The target was a thioredoxin-like protein from Opisthokonta.

Target sequence: MSYMLGHLHNGWQVDQAILSEEDRVVVIRFGHDWDPTCMKMDEVLYSIAEKVKNFAVIYLVDITEVPDFNKMYELYDPCTVMFFFRNKHIMIDLGTGNNNKINWALEDKQEMIDIVETVYRGARKGRGLVVSPKDYSTKYRY

Starting binder: MSREEILEEFRKFFKEEVGDVSEEEVEKLADLFLYVAKNFPSATEDTLFFLIYKYYYRKLGDRLDEDTAYKFIMRQRKKVQQ

Predicted complex (target, then binder):
């Protein structure tokens, strides 16, 4: 196992990563490696990567290096995690009012595993929107 | 250990292992190390290395051997914990 999660360095690499996975969820963390919020999220993502490798792959993207998606996905928070399956953005109802992304540092490893599994199971059935197993409406509001 | 002592260790290390790295970058990398060591005290060694080294790897690529960097960072962590 490498000490690292993969980085994507330009818009083409992001597009290719999303396109290339036929049977796994592509998880992308948009932000900065040095950002405190991203570090909390990245600790969780790194910790779960091996456990979810059969149904997910995780990439890191610097939003200054790769500005291509900033306006489209409104990447204005310090840390954003999004999910893709078979070249399609998969939405998740977290109870926050923002179904497009996780825009806070979700610090619980098992909660993140459960979210990724839920995305995987729903997306495999052709769903573009899944419902999170846990409601985050009382912790974070959009 | 003081921030200045850690910074001097990082200057020596990066001069020896990479060569021409700017003082600004060395200082940023040392400050990143101190931040992670303080704020992620229960992280495993592999996780702590990942959090610190992902920024270095993005900046330096293949110019720095990962195992060499790992050993250095763990040595500095032990010094800070004393």
């Amino acid at each position: 196992m490498s000490y690292m999660l993969g980085h994507l360095h330009n818009g083409w690499q992001v597009d290719q990563a999303i396109l290339s996975e036929e049977d796994r969820v592509v998880v992308i963390r948009f932000g900065h490696d040095w950002d405190p919020t991203c570090m909390k999220m990245d600790e969780v993502l790194y910790s779960i990567a091996e456990k979810v490798k059969n149904f997910a792959v995780i990439y890191l993207v610097d939003i200054t290096e790769v500005p291509d998606f900033n306006k489209m996905y409104e990447l204005y928070d310090p840390c954003t995690v999004m999910f893709f399956f078979r070249n399609k953005h998969i939405m998740i109802d977290l109870g926050t009012g923002n179904n497009n992304k996780i825009n806070w540092a979700l610090e619980d490893k098992q909660e993140m595993i459960d979210i990724v599994e839920t995305v995987y199971r729903g997306a495999r059935k052709g769903r573009g929107l899944v419902v999170s197993p846990k409601d985050y409406s009382t912790k974070y509001r959009y | 250990m003081s921030r200045e002592e850690i910074l001097e260790e990082f200057r020596k290390f990066f001069k020896e292992e990479v060569g021409d790295v700017s003082e600004e970058e060395v200082e940023k990398l040392a400050d990143l190390f101190l931040y992670v060591a303080k704020n992620f005290p229960s992280a495993t060694e592999d996780t702590l290395f990942f959090l610190i080294y992902k920024y270095y790897y993005r900046k330096l690529g293949d110019r720095l051997d990962e195992d060499t960097a790992y050993k250095f960072i763990m040595r500095q962590r032990k010094k800070v914990q004393q």

All structures and binding outcomes here were predicted by a computational model rather than measured.

Round 1 tried K54Y in the binder's third helix. The lysine formed salt bridges with target D33 and D42, hydrogen-bonded to the D33 backbone and lay near the target's like-charged R29. By the model, the variant was less likely to bind. It had no reliable pose, possibly because a bulky ring fitted poorly in this polar site.

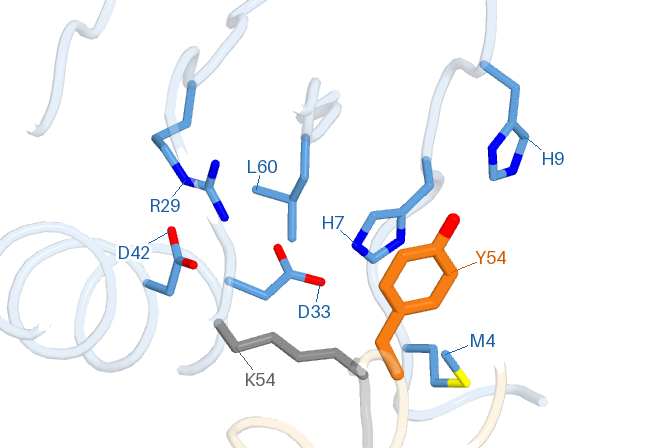
K54Y near target R29, D33 and D42, with the old side chain gray, the new one orange and target residues blue. Dashes in these pictures mark polar contacts in a single prediction; only those that persist from model to model count as bonds in the text.

Round 2 made D46E in helix 3, where the aspartate grazed target Y3 and Y46. The predicted chance of binding hardly moved, so the starting design remained the current lead. Glutamate rested against target Y3, but keeping the charge while extending the reach apparently added little.

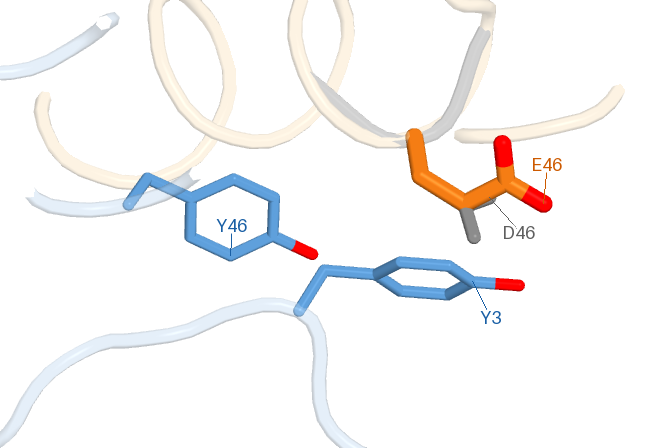
D46E beside target Y3 and Y46.

Round 3 paired F40W, in a loop, with T47Y in helix 3. The phenylalanine lay against target M39, K40 and E43, and the threonine against target E43 and Y46. The model rated the pair far less likely to bind and could not place it confidently. Either larger side chain may have crowded the interface.

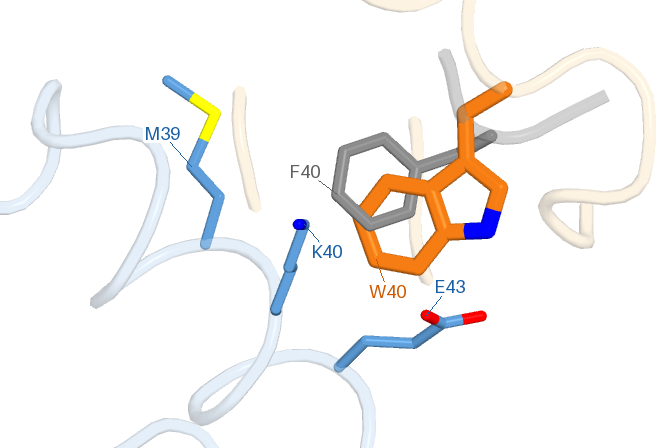
F40W overlaid on the lead's pose, with target M39, K40 and E43.

Round 4 introduced A43K at a loop alanine that only brushed target E43. Binding became much less likely in the prediction. No dependable pose emerged despite the nearby opposite charge, suggesting that the loop needed a small residue here.

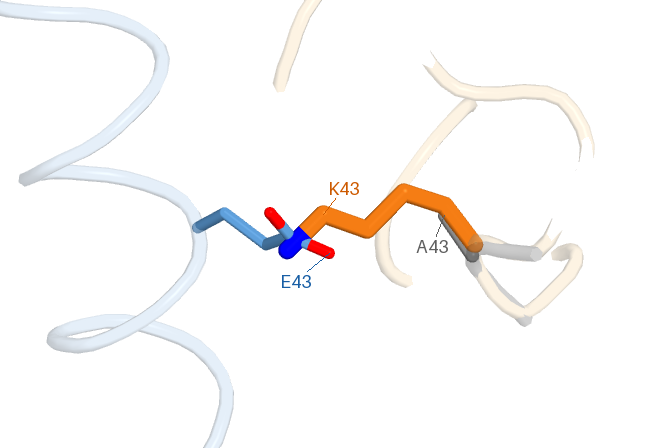
A43K overlaid on the lead's pose, beside target E43.

Round 5 combined K54Y with D67V in helix 4. The lysine paired with target D33 and D42, while the aspartate hydrogen-bonded to target Y3. This variant was far less likely to bind, by the model, and its placement was uncertain. Since K54Y alone had cost less, valine's inability to make that hydrogen bond may have added to the damage.

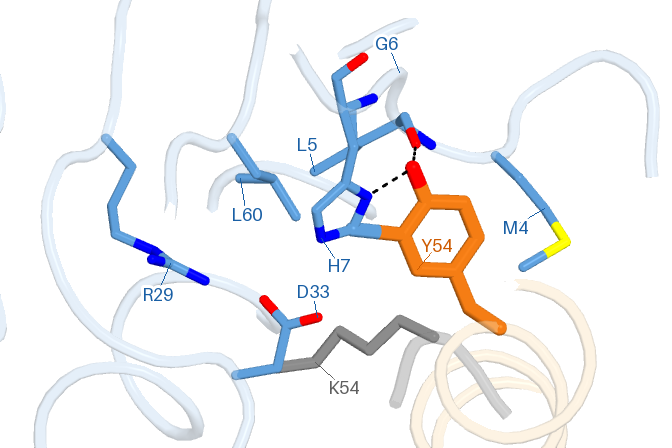
K54Y among target H7, R29 and D33.

Round 6 tested D46T, replacing the aspartate at the edge of target Y3 and Y46. The model judged binding much less likely and gave no trustworthy pose. Such light contacts did not explain the drop, though the tolerance for glutamate hinted that an acidic group mattered.

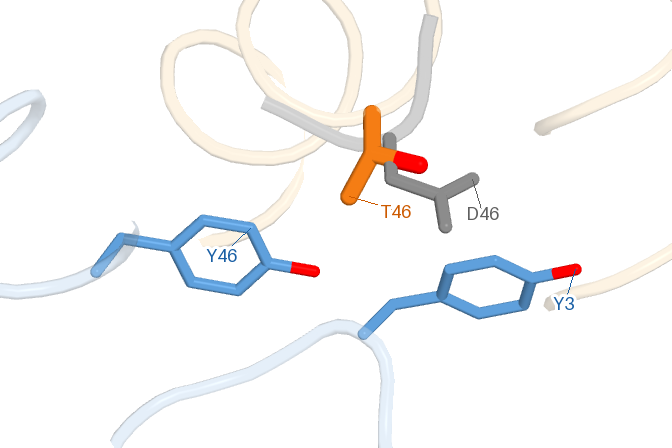
D46T superimposed on the lead, near target Y3 and Y46.

Round 7 made L51Y and Y53W in helix 3. The leucine nestled against target M39, D42 and E43, and the tyrosine skimmed target M4. The computed likelihood of binding fell sharply. With no settled pose, crowding was a plausible cause, but neither change could be singled out.

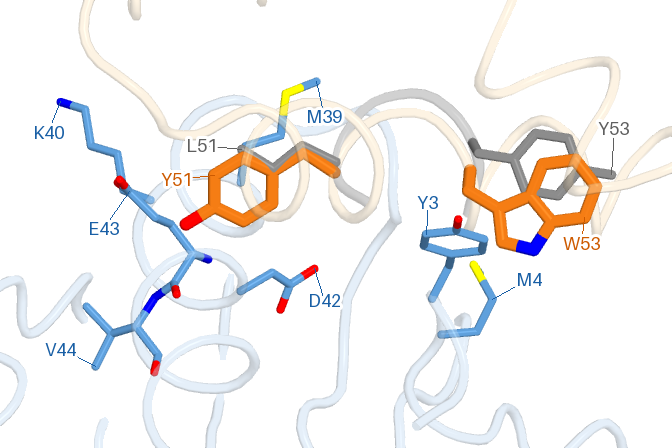
L51Y and Y53W superimposed on the lead, with target M4, M39, D42 and E43.

Round 8 tried V36I in helix 2, where valine made only glancing contact with target M39. The variant came out far less likely to bind in the model, which could not position it reliably. The contacts offered no clear reason for one extra carbon costing so much.

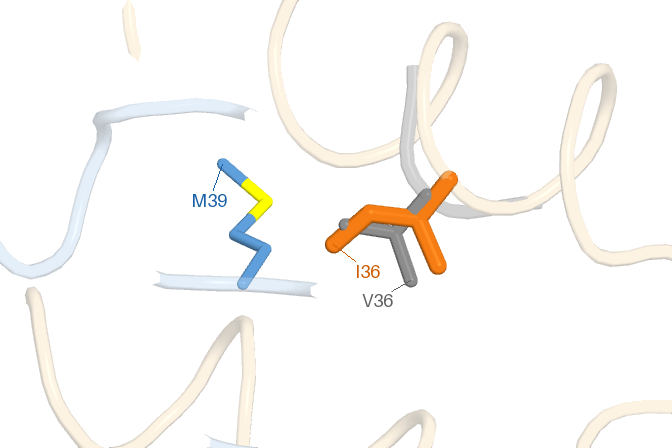
V36I laid over the lead's pose, beside target M39.

Round 9 joined D46Y and R58Q in helix 3. The aspartate lightly touched target Y3 and Y46, and the arginine formed a salt bridge with target E65. Binding was predicted to be much less likely, and the pose was unresolved. Losing the acidic group, the salt bridge or both could have been responsible.

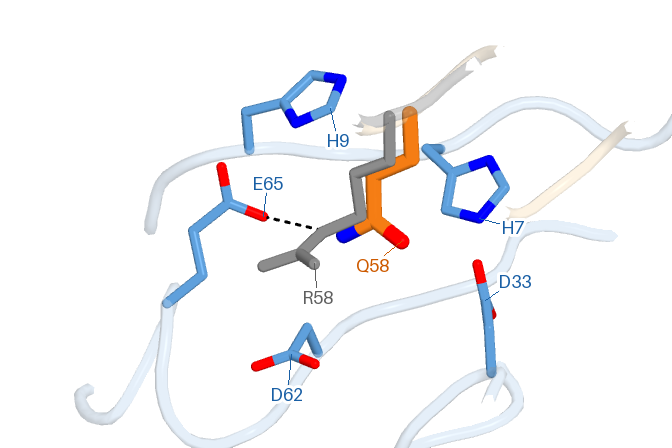
R58Q near target D33, D62 and E65.

Round 10 made K54P, replacing the lysine that bridged to target D33 and D42. By the model, this left the design far less likely to bind, with no convincing pose. Proline lacks a backbone amide hydrogen and probably disturbed helix 3.

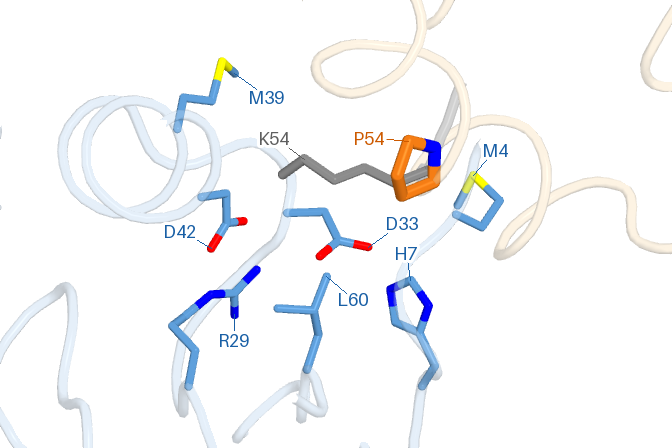
K54P laid over the lead's pose, with target R29, D33 and D42.

Round 11 combined F40Y with F50H. Binder F40 covered target M39, K40 and E43, while binder F50, in helix 3, sat among target M4, L5, D42, Y46 and L60. The modelled chance of binding dropped steeply, and no firm pose was found. Both changes added polarity, which seemed especially unsuited to the largely hydrophobic site around binder F50, although neither was tested alone.

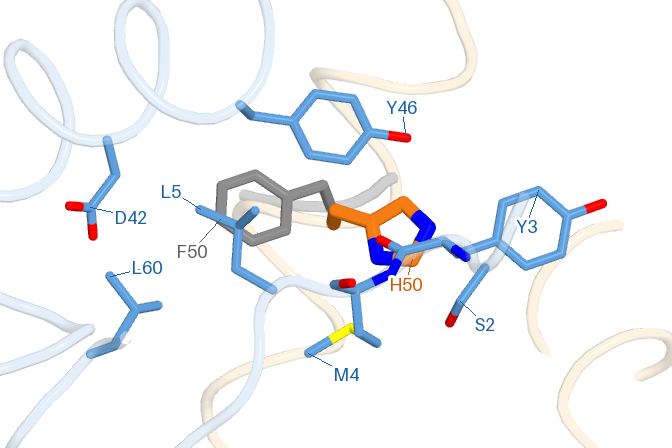
F50H overlaid on the lead's pose, among target M4, L5, Y46 and L60.

Round 12 tested Y53F, removing the hydroxyl from the helix 3 tyrosine that skimmed target M4. The model found this design far more likely to bind, and it became the current lead. Phenylalanine still hardly reached target M4, but binder L32, V36 and R58 gained contacts with target W34, M39 and H7, respectively. The benefit therefore seemed indirect, perhaps from better seating of the helices.

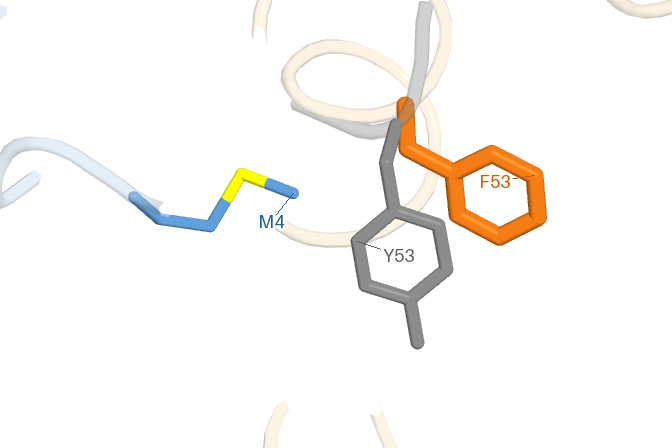
Y53F beside target M4.

Round 13 added L32F in helix 2 and M74L in helix 4 to that lead. Binder L32 touched target W34 and M39, whereas binder M74 had no consistent target contact. The pair was predicted to be much less likely to bind. Phenylalanine kept both partners and the new leucine stayed off the interface, but binder V36, Y55 and R58 lost their respective interactions with target M39, D33 and D62, the last a salt bridge. Either added bulk or altered internal packing may have shifted the binder.

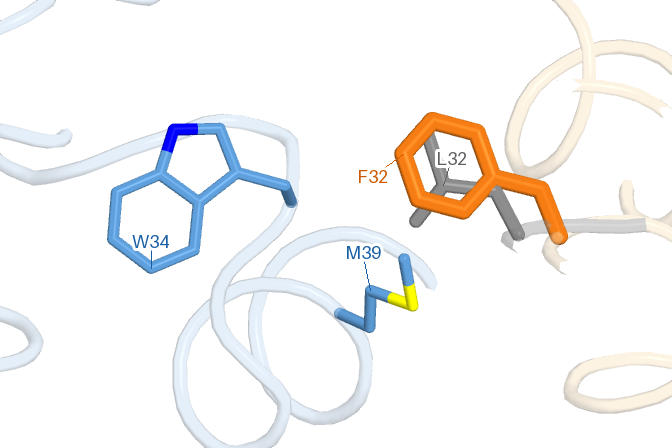
L32F against target W34 and M39.

Round 14 tried K54H at the lysine paired with target D33 and D42. Binding became far less likely, according to the model. Histidine touched target M4, H7 and D33 without the salt bridges or backbone hydrogen bond. Binder V36 also left target M39, and binder E66 lost a hydrogen bond to the backbone of target Y3. As with tyrosine, a ring appeared to fit badly here.

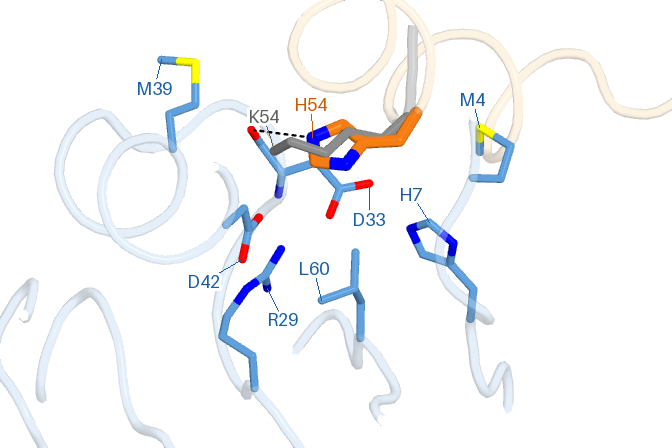
K54H among target M4, H7, D33 and D42.

Round 15 made Y55F in helix 3, where tyrosine leaned on target D33 and W34. The model put the chance of binding much lower. Phenylalanine retained both contacts, yet binder L32 and V36 parted from target W34 and M39, and binder R58 lost a salt bridge to target D33. The hydroxyl may have helped hold the surrounding residues in place.

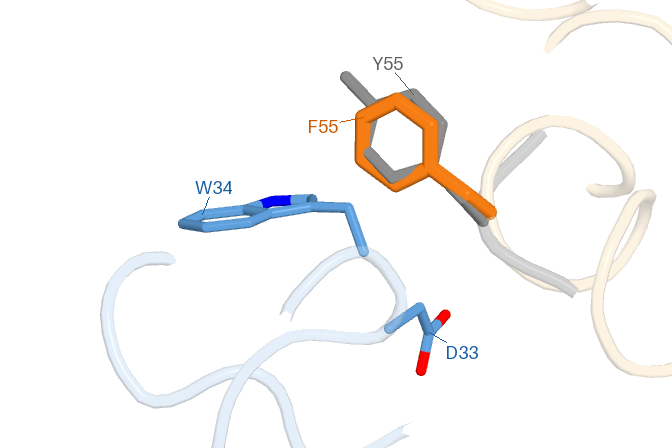
Y55F beside target D33 and W34.

Round 16 introduced Y57K at a helix 3 tyrosine resting on target M4. This design was far less likely to bind, by the model. Lysine made no lasting target contact, and neighbouring binder R58 lost its hold on target H7, H9 and D33. The ring probably both covered the methionine and steadied this end of the helix.

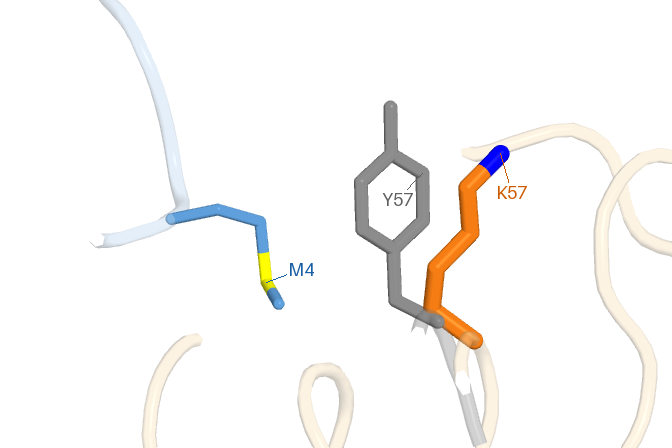
Y57K near target M4.

Round 17 paired K54S with D67E. The lysine bridged to target D33 and D42 close to target R29, and the aspartate hydrogen-bonded to target Y3. The model rated the pair more likely to bind, and both changes entered the current lead. Serine hydrogen-bonded to target H7 and D33, while glutamate kept the bond to target Y3. Binder Y55 traded packing against target D33 for a backbone hydrogen bond to it, although binder V36 lost target M39 and binder R58 lost its bridge to target D33. A small, neutral side chain may have satisfied this polar site without repelling target R29, but the two changes were not separated.

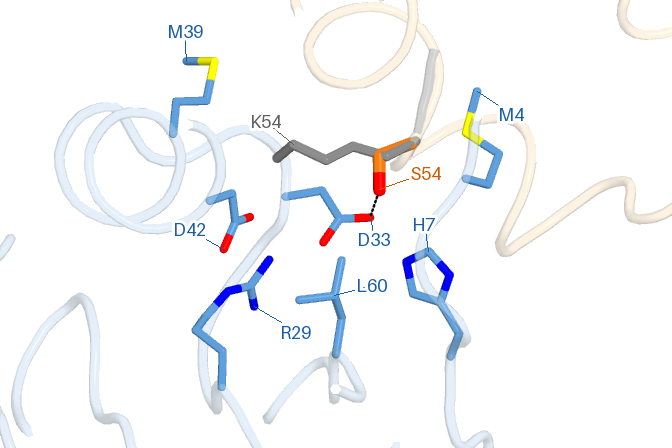
K54S among target H7, R29, D33 and D42.

The best design thus carried Y53F, K54S and D67E. It had a confidently predicted interface and was, by the model, far more likely to bind than the start.

Final binder: MSREEILEEFRKFFKEEVGDVSEEEVEKLADLFLYVAKNFPSATEDTLFFLIFSYYYRKLGDRLDEETAYKFIMRQRKKVQQ

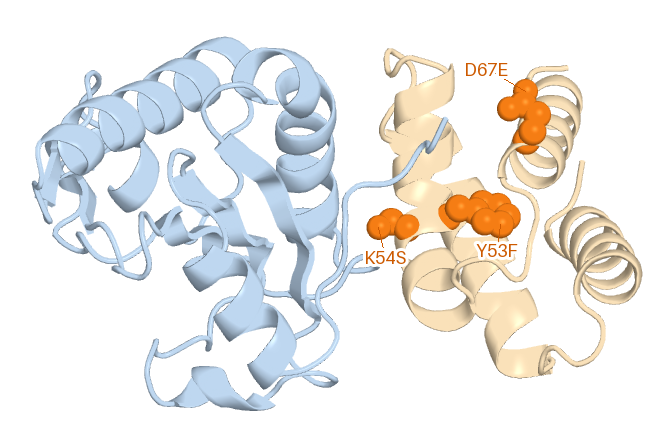
The final complex, with the target pale blue, the binder pale orange and the side chains that differ from the start as orange spheres.

Overall, the predictions favored an interface carried by binder helix 3. At its centre, binder F50 set a hydrophobic ring among target M4, L5, Y46 and L60, and binder L51 lay against target M39, D42 and E43. On one flank, binder L32 and Y55 met target W34, and the rings of binder Y35 and F40 covered target M39. On the other, aromatic binder F49, Y57 and Y70 covered target Y3 and M4. Hydroxyl groups mattered by position, with phenylalanine preferred at binder 53 but tyrosine at 55.

Among the binder's polar positions, the predictions favored an acid at 46 and a small hydrogen-bonding serine at 54 together with glutamate at 67, while arginine at 58 supplied salt bridges to target D62 and E65. They disfavored rings or proline at binder 54, lysine at 43 or 57 and isoleucine at 36. Larger side chains at binder 32, 40, 47 and 51, and histidine at 50, also looked best avoided, though that evidence came only from paired changes.